# Mutating a nanobody against a DUF2282 protein

The starting design was a 119-residue nanobody set against a DUF2282 domain-containing protein from Pseudomonadota, touching it with all three CDRs and part of the framework. Every structure and binding change described here was computed from modelled interfaces, not measured.

Target: MKSFSAGAFAIIGCFLTMAASTQVNAGDCIKNQDGNVVCGKGQCATDQYGKVLCAKEGGGAMRDQHGDVKCGVGYCATDDLGQLKCSAKAGGGAATDSNGKVKCLGGCQNARQQLCEAAR

Starting nanobody: QVQLAETGGGLVQPGGARTLSCAASESILPKSDTGWYRQAPGKPRELVAEIFIDGSLDYGDSLKGRFTISRDNAANTVNLQMNNLAPEDTALYYCNADYQLGDDSEYYWGQGTQVTVSS

A model of the two together, with the target as the first chain:
């Protein structure tokens, strides 16, 4: 079984790997609790009850510290207090700095369940 | 140091109603995303409702229509109106506030108030 992530170690052998072009997301597909594949236009995540929810195109979805899925206009990260912060810009990135604070392209907003859609 | 205090819990009959109130020791709630969560015995904590600084609302999937969250700036509270209560609504109800300070936030929890719906 050859299960390795080539992205991290392929960087030396190829200066233009497809991993360098991660800004384009067409959507996400994951397996639900029933074993069926469901898909969304943005990132998807599974809540504590096995329900799959997905962001809109360019948005992130993450399970929060309470087991609920929340979504953002852009991609999300978790701060040191367990809160999900997301870029205010579709396709925008978010990352947690060494102080545990989330920084986002175009500013951050708290993730919201209302920005999620049911997976299809 | 900010503290949140929940009130309004207690024993209620099925079909009954209750209003829970979350009060902050300082005037932070207008600048907070504030939520109500609940935890029943043996179950994980779950979102009940959340009111954001901009006034938009989130509700847990099964709770929409029976529960209403609101912010009362004059009373310095965030309230949860619960209607048509059933035994499955028995839980410890907590409020939290994500107080926004520019790029930073401060996150507070109350100690919770018990709601018990008799069967």
């Amino acid at each position: 079984m050859k299960s390795f992530s080539a992205g991290a170690f392929a960087i030396i052998g190829c200066f233009l790997t497809m991993a360098a072009s991660t800004q384009v997301n067409a959507g996400d597909c994951i397996k639900n609790q029933d074993g069926n594949v469901v898909c969304g236009k943005g990132q998807c995540a599974t809540d504590q009850y096995g329900k799959v929810l997905c962001a809109k195109e360019g948005g992130g979805a993450m399970r929060d510290q309470h087991g609920d899925v929340k979504c953002g206009v852009g991609y999300c990260a978790t701060d040191d207090l367990g809160q999900l912060k997301c870029s205010a810009k579709a396709g925008g990135g978010a990352a947690t700095d060494s102080n545990g604070k989330v920084k986002c392209l175009g500013g951050c907003q708290n993730a919201r369940q209302q920005l999620c859609e049911a997976a299809r | 140091q900010v503290q949140l205090a929940e009130t309004g819990g207690g024993l209620v009959q099925p079909g009954g109603a209750r209003t829970l109130s979350c009060a902050a020791s300082e005037s932070i709630l207008p600048k907070s995303d504030t939520g109500w969560y609940r935890q029943a015995p043996g179950k994980p904590r779950e979102l009940v409702a959340e009111i954001f600084i901009d006034g938009s609302l989130d509700y847990g999937d099964s709770l929409k229509g029976r529960f209403t969250i609101s912010r009362d700036n004059a009373a310095n509270t965030v309230n949860l109106q619960m209607n048509n209560l059933a035994p499955e609504d028995t839980a410890l109800y907590y409020c939290n506030a994500d107080y926004q300070l520019g790029d930073d936030s401060e996150y507070y929890w109350g100690q919770g108030t018990q709601v018990t719906v008799s069967s």

Numbering runs sequentially along each chain, without an antibody scheme. CDR2 lay along target Arg112, Gln113 and Gln114, where a loop enters a helix, while CDR3 faced target Leu81, Gln83, Lys85 and Asn110. The nanobody's framework reached target His66 and Lys70. Each design was made from, and compared with, the best one so far, called the working design.

## p.Asp98Ser

In CDR3, Asp98 hydrogen-bonded to target Gln83 and Asn110 and formed a salt bridge with target Lys85. Replacing it with serine was expected to help, and this became the working design. Ser98 kept the hydrogen bonds without the bridge, and binder Ser105 gained one to target Gln83. A small neutral group may fit here without the cost of stripping water from a carboxylate.

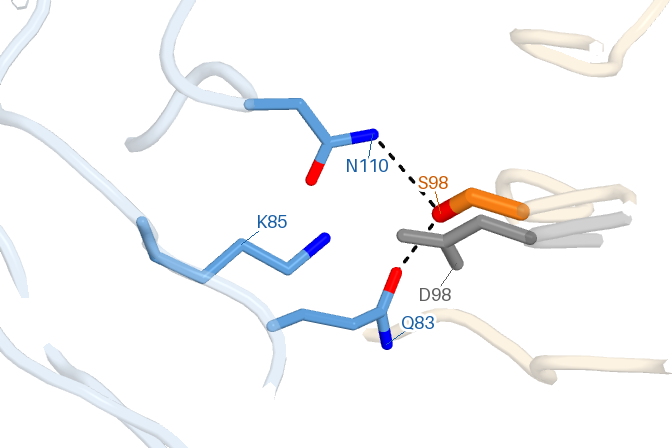
p.Asp98Ser by target Gln83, Lys85 and Asn110, with the old side chain gray, the new one orange and target residues blue. Dashes in these pictures mark polar contacts in a single prediction; only those that persist from model to model count as bonds in the text.

## p.Asp54Glu, p.Asp58Asn and p.Tyr107Ser

In CDR2, Asp54 paired with target Arg112, and Asp58 hydrogen-bonded to the backbone of target Gln113 and Gln114. CDR3's Tyr107 touched target Gln65, Leu81 and Gln83. Together, the mutations were expected to hurt badly. No reliable pose emerged, possibly because both CDRs' contacts were disturbed at once.

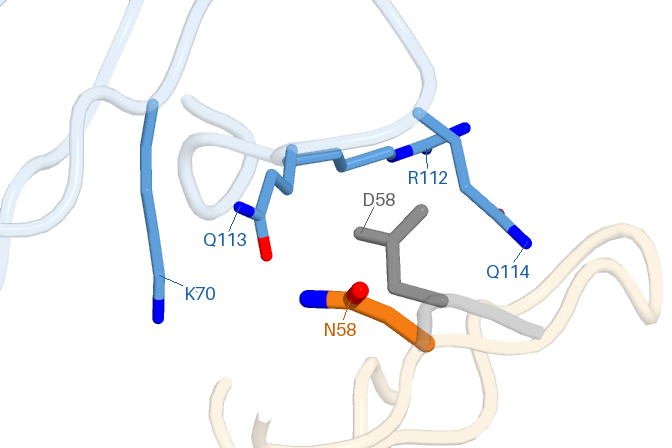
p.Asp58Asn with target Lys70, Arg112, Gln113 and Gln114.

## p.Asp58Glu

Asp58, nestled against target Gln113 and Gln114, was lengthened by one methylene. This was expected to hurt considerably. Glu58 kept the backbone hydrogen bonds and reached target Lys70 and Arg112, but the nanobody sat differently. The new salt bridge to that lysine may have come with a poorer overall fit.

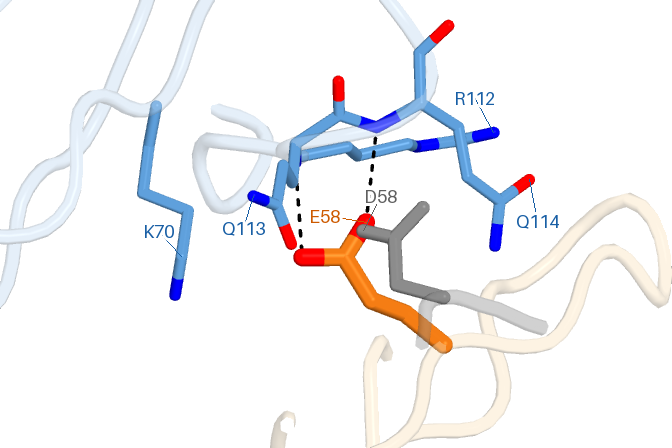
p.Asp58Glu beside target Lys70, Arg112, Gln113 and Gln114.

## p.Glu106Asp

CDR3's Glu106 had no steady contact with the target. Shortening it was nevertheless expected to hurt a great deal, and the nanobody could not be placed with confidence. The contacts do not explain this.

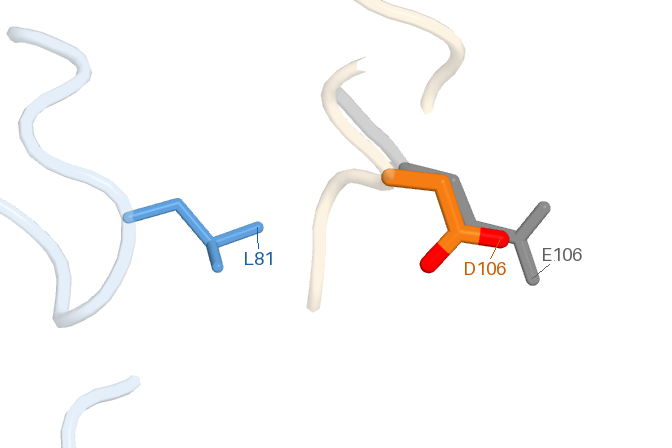
p.Glu106Asp near target Leu81, overlaid on the earlier pose.

## p.Phe52Leu, p.Ser56Asp and p.Tyr107Asp

In CDR2, Phe52 rested against target Arg112, and Ser56 hydrogen-bonded to target Arg112 and Gln114. Tyr107 covered target Leu81 and Gln83. The trio was expected to hurt severely and gave no dependable pose. Aromatic rings offer arginine a flat face that leucine lacks, though the phenylalanine's share of the loss was not isolated.

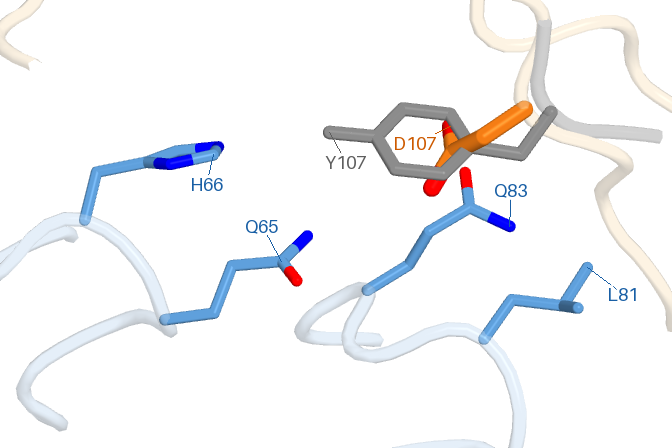
p.Tyr107Asp with target Gln65, His66, Leu81 and Gln83, overlaid on the earlier pose.

## p.Glu50Pro, p.Phe52Leu and p.Ser98Thr

CDR2's Glu50 formed a salt bridge with target Lys70, Phe52 met target Arg112, and Ser98 bonded to target Gln83 and Asn110. These replacements were expected to hurt heavily, leaving the binding mode uncertain. Proline removes both a charge and a backbone NH, so it could have distorted CDR2, but either companion may also have contributed.

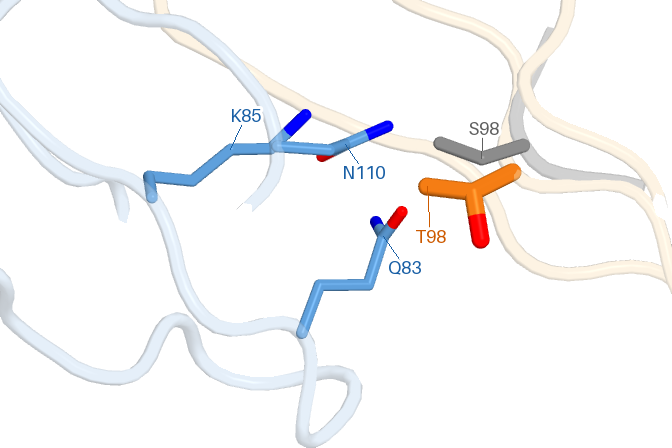
p.Ser98Thr among target Gln83, Lys85 and Asn110, overlaid on the earlier pose.

## p.Asp33Thr, p.Phe52Leu and p.Tyr59Leu

CDR1's Asp33 hydrogen-bonded to target Asn110. In CDR2, Phe52 lay on target Arg112 and Tyr59 only grazed target Gln113. The combination was expected to hurt greatly, with no trustworthy pose. Leu52 recurring in such designs cast suspicion on it, although it never appeared alone.

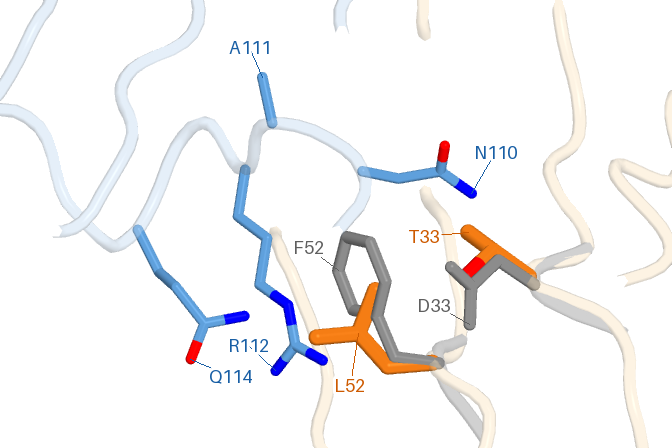
p.Phe52Leu and p.Asp33Thr with target Asn110, Ala111, Arg112 and Gln114, overlaid on the earlier pose.

## p.Ser56Pro, p.Leu57Met and p.Ser98Asp

Ser56 bonded to target Arg112 and Gln114, Leu57's backbone to target Gln114, and Ser98 to target Gln83 and Asn110. Changing all three was expected to hurt badly, and no clear pose resulted. Asp98 undid the earlier gain, while proline may have bent the CDR2 backbone away from the target helix.

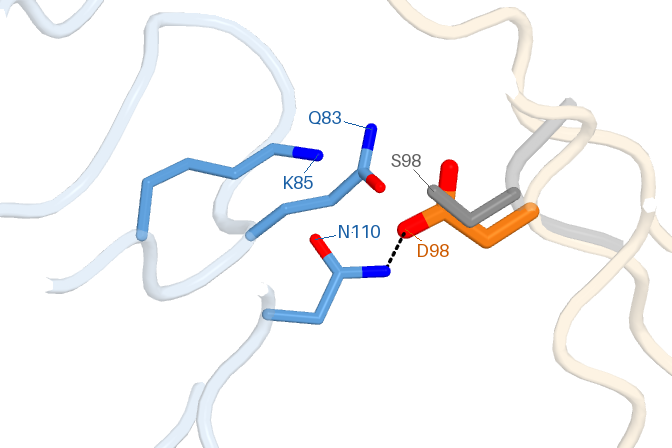
p.Ser98Asp with target Gln83, Lys85 and Asn110.

## p.Asp58Glu, p.Asp104Glu and p.Ser105Thr

Asp58 held target Gln113 and Gln114. In CDR3, Asp104 brushed target Lys101, and Ser105 bonded to target Gln83 and Lys85. This set was expected to hurt substantially.

The pose shifted, with Glu58 again bridging to target Lys70. Glu104 found no steady partner, Thr105 bonded instead to the backbone of target Cys108, and binder Tyr37 left target His66 and Lys70 for Gln83. The new contacts apparently did not repay those given up.

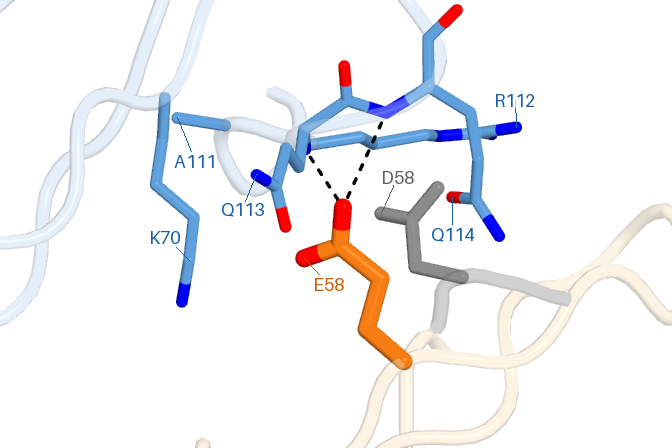
p.Asp58Glu with target Lys70, Ala111, Arg112, Gln113 and Gln114.

## p.Asp58Glu, p.Gln100His and p.Glu106Asp

Asp58 gripped target Gln113 and Gln114, CDR3's Gln100 skimmed target Lys85 and Asn110, and Glu106 had no regular partner. Together these mutations were expected to help, and all three entered the working design.

In a shifted pose, His100 lay against target Cys108 and Gln109 and hydrogen-bonded to target Asn110. Glu58 kept the backbone bonds and touched target Arg112, without the bridge to target Lys70. Asp106 sat loosely near target Lys85 and Lys101.

Glu58 and Asp106 had each been unfavorable alone. The histidine ring may have supported an arrangement that suited them, but it was never tested separately.

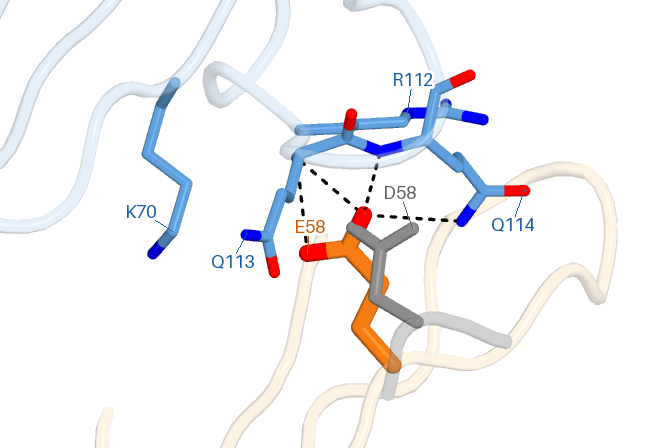
p.Asp58Glu shown with target Lys70, Arg112, Gln113 and Gln114.

## p.Phe52Asp, p.Ser56Asp and p.Ser98Asp

Phe52 now contacted target Asn110 and Arg112, Ser56 bonded to target Arg112, and Ser98 to target Lys85 and Asn110. Aspartate at all three was expected to hurt severely, and no convincing pose remained. Despite the basic partners, the added acids may have repelled the binder's own Asp54 and Glu58 or been costly to bury.

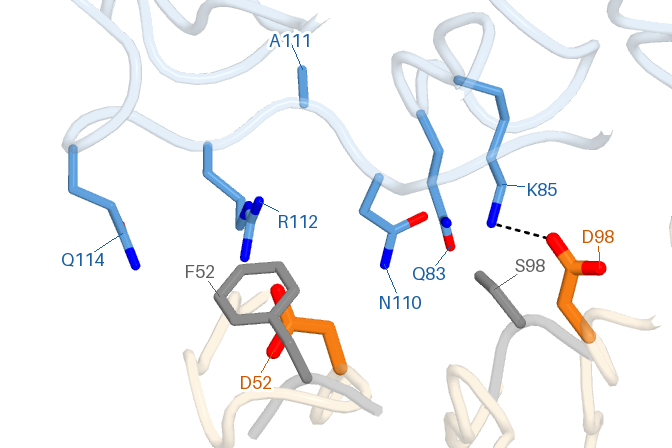
p.Ser98Asp and p.Phe52Asp with target Gln83, Lys85, Asn110, Ala111, Arg112 and Gln114.

## p.Phe52Gln and p.Ser105Arg

Phe52 leaned on target Asn110 and Arg112. Ser105 bonded to target Lys85, paired backbones with target Val102 and touched target Cys108. The pair of mutations was expected to hurt sharply, leaving the pose unresolved. Besides the lost ring, a long cation beside the target's lysine could have caused crowding and repulsion.

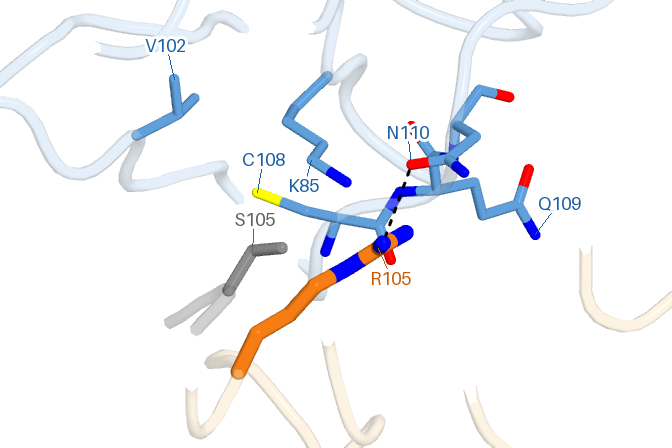
p.Ser105Arg with target Lys85, Val102, Cys108, Gln109 and Asn110.

## p.Ser98Gly and p.Tyr107Phe

Ser98 bonded to target Lys85 and Asn110, while Tyr107 bonded to target Asp80 and lay against target Leu81 and Lys101. Removing both hydroxyls was expected to hurt a lot. Gly98 hardly reached its former partners, Phe107 touched target Leu81 and Gln83 without hydrogen bonding, and binder Ser105 lost its bond to target Lys85. A thinner polar network was the likely cause.

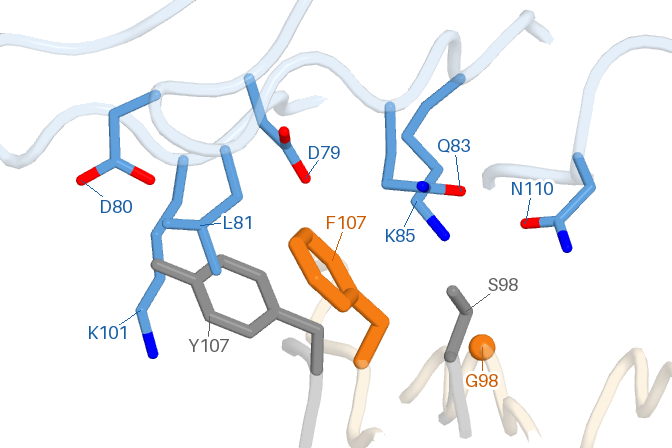
p.Tyr107Phe and p.Ser98Gly with target Asp79, Asp80, Leu81, Gln83, Lys85, Lys101 and Asn110.

## p.Leu57Thr, p.Ser105Thr and p.Tyr107Asp

Leu57's backbone bonded to target Gln114, Ser105 engaged target Lys85, Val102 and Cys108, and Tyr107 met target Asp80, Leu81 and Lys101. The mutations were expected to make little difference, so the working design stayed.

Thr57 kept the backbone bond, and Thr105 touched target Lys85 and bonded through its backbone to target Lys101. Asp107 formed a salt bridge with target Lys85 but sat close to target Asp79, so attraction and repulsion may have offset each other.

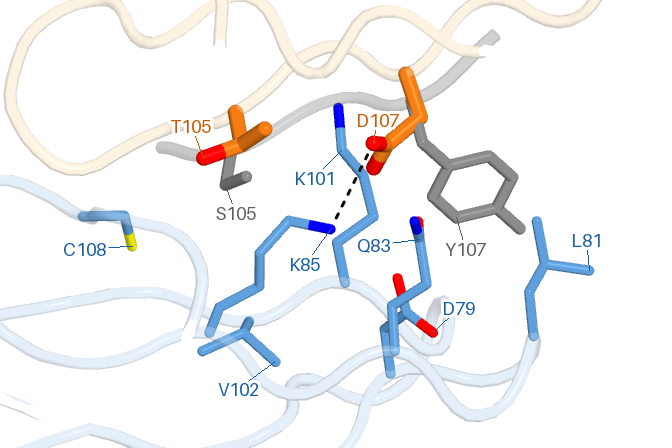
p.Tyr107Asp and p.Ser105Thr with target Asp79, Leu81, Gln83, Lys85, Lys101, Val102 and Cys108.

## p.Ser98Tyr

Ser98 sat within bonding distance of target Lys85 and Asn110. Tyrosine there was expected to hurt greatly, and no credible pose was found. Its ring was probably too large for the space between those target strands.

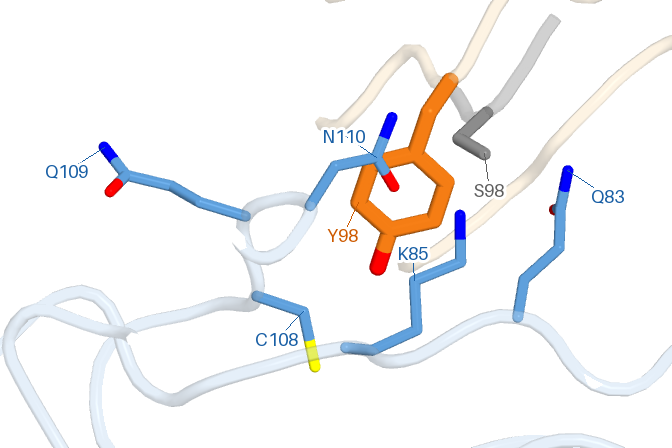
p.Ser98Tyr with target Gln83, Lys85, Cys108, Gln109 and Asn110.

## p.Ser105Thr

Ser105 bonded to target Lys85 and the backbone of target Val102, and touched target Cys108. Adding a methyl group, this time alone, was expected to hurt badly. Thr105 kept only a faint contact with target Cys108, and binder Asp103 and Tyr107 lost contacts too. Branching may have displaced the loop, an effect that the accompanying Thr57 or Asp107 might earlier have compensated for.

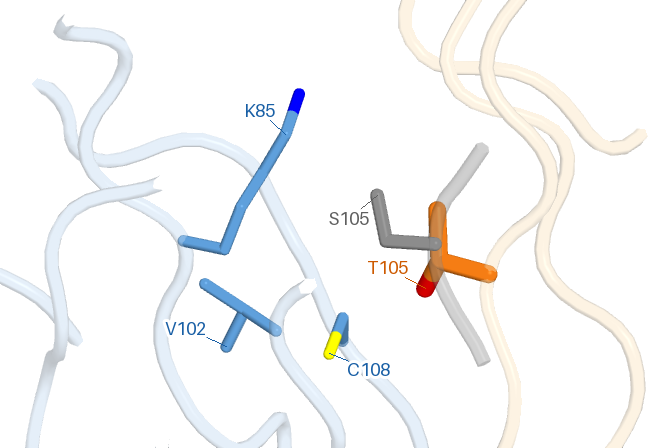
p.Ser105Thr with target Lys85, Val102 and Cys108.

## p.Ser56Leu

Ser56 hydrogen-bonded to target Arg112. Leucine was expected to hurt, though less drastically than the preceding mutation. It only grazed target Arg112 and Gln114, suggesting that its bulk offered little in return for the lost hydroxyl.

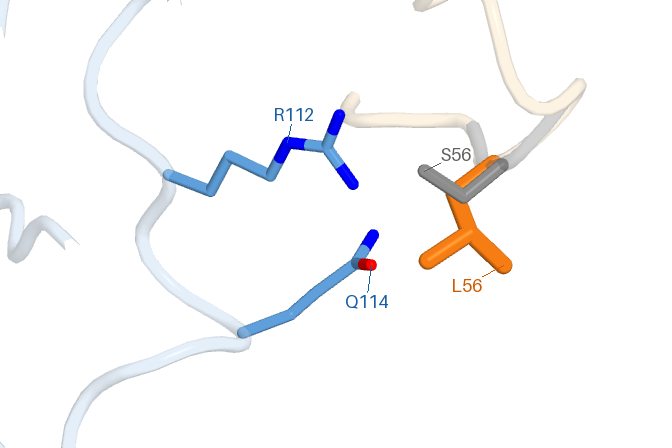
p.Ser56Leu with target Arg112 and Gln114.

## p.Leu57Ile and p.Tyr107Thr

Leu57 reached target Gln114 through its backbone, and Tyr107 contacted target Asp80, Leu81 and Lys101. The two mutations were expected to help, and both were kept.

Ile57 preserved the backbone bond. Thr107 hydrogen-bonded to target Asp79 and Lys85 while still touching target Leu81, and binder Ser105 gained contact with that lysine, although binder Tyr37, Ser98 and His100 lost hydrogen bonds. A hydroxyl can donate to an acid and accept from a base, which plausibly suited this spot, but isoleucine's contribution was not separated out.

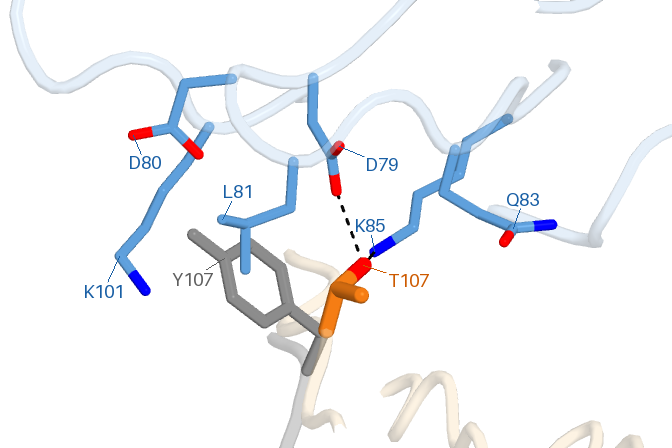
p.Tyr107Thr with target Asp79, Asp80, Leu81, Gln83, Lys85 and Lys101.

## The resulting nanobody

That last design was the best overall, carrying p.Leu57Ile, p.Asp58Glu, p.Asp98Ser, p.Gln100His, p.Glu106Asp and p.Tyr107Thr. It was predicted to bind far better than the start, with a confidently modelled interface.

Final nanobody: QVQLAETGGGLVQPGGARTLSCAASESILPKSDTGWYRQAPGKPRELVAEIFIDGSIEYGDSLKGRFTISRDNAANTVNLQMNNLAPEDTALYYCNASYHLGDDSDTYWGQGTQVTVSS

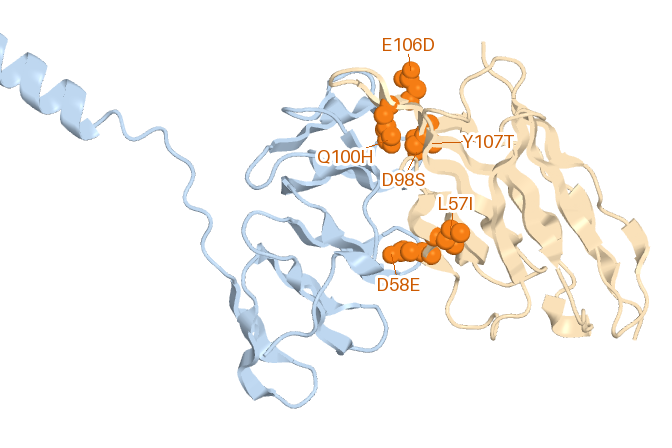
The final complex, with the target pale blue, the binder pale orange and the changed side chains as orange spheres.

## What this target wants from a binder

Around target Arg112, Gln113 and Gln114, the predictions favored a CDR2 with aromatic Phe52, acidic Asp54 and small, polar Ser56. Binder position 57 bonded through its backbone, and an acid at 58 held the start of the target helix.

Around target Lys85 and Asn110, they favored small hydroxyl side chains: serine at binder positions 98 and 105, and threonine at 107, which also met target Asp79 and Leu81. In the final model, binder His100 covered target Cys108 and Gln109, while binder Asp33 and Glu50 bonded at target Asn110. Binder Asp103 paired backbones with target Cys104, and binder Asp104 and Asp106 formed salt bridges with target Lys103 and Lys101, respectively.

The predictions argued against bulk or an acid at binder position 98, leucine at 56 and threonine alone at 105. Every design that replaced Phe52 or put proline in CDR2 fared poorly, though always alongside other mutations. An added salt bridge did not guarantee better predicted binding, and Glu58 and Asp106 were favored only together with His100, so those three are best treated as a set.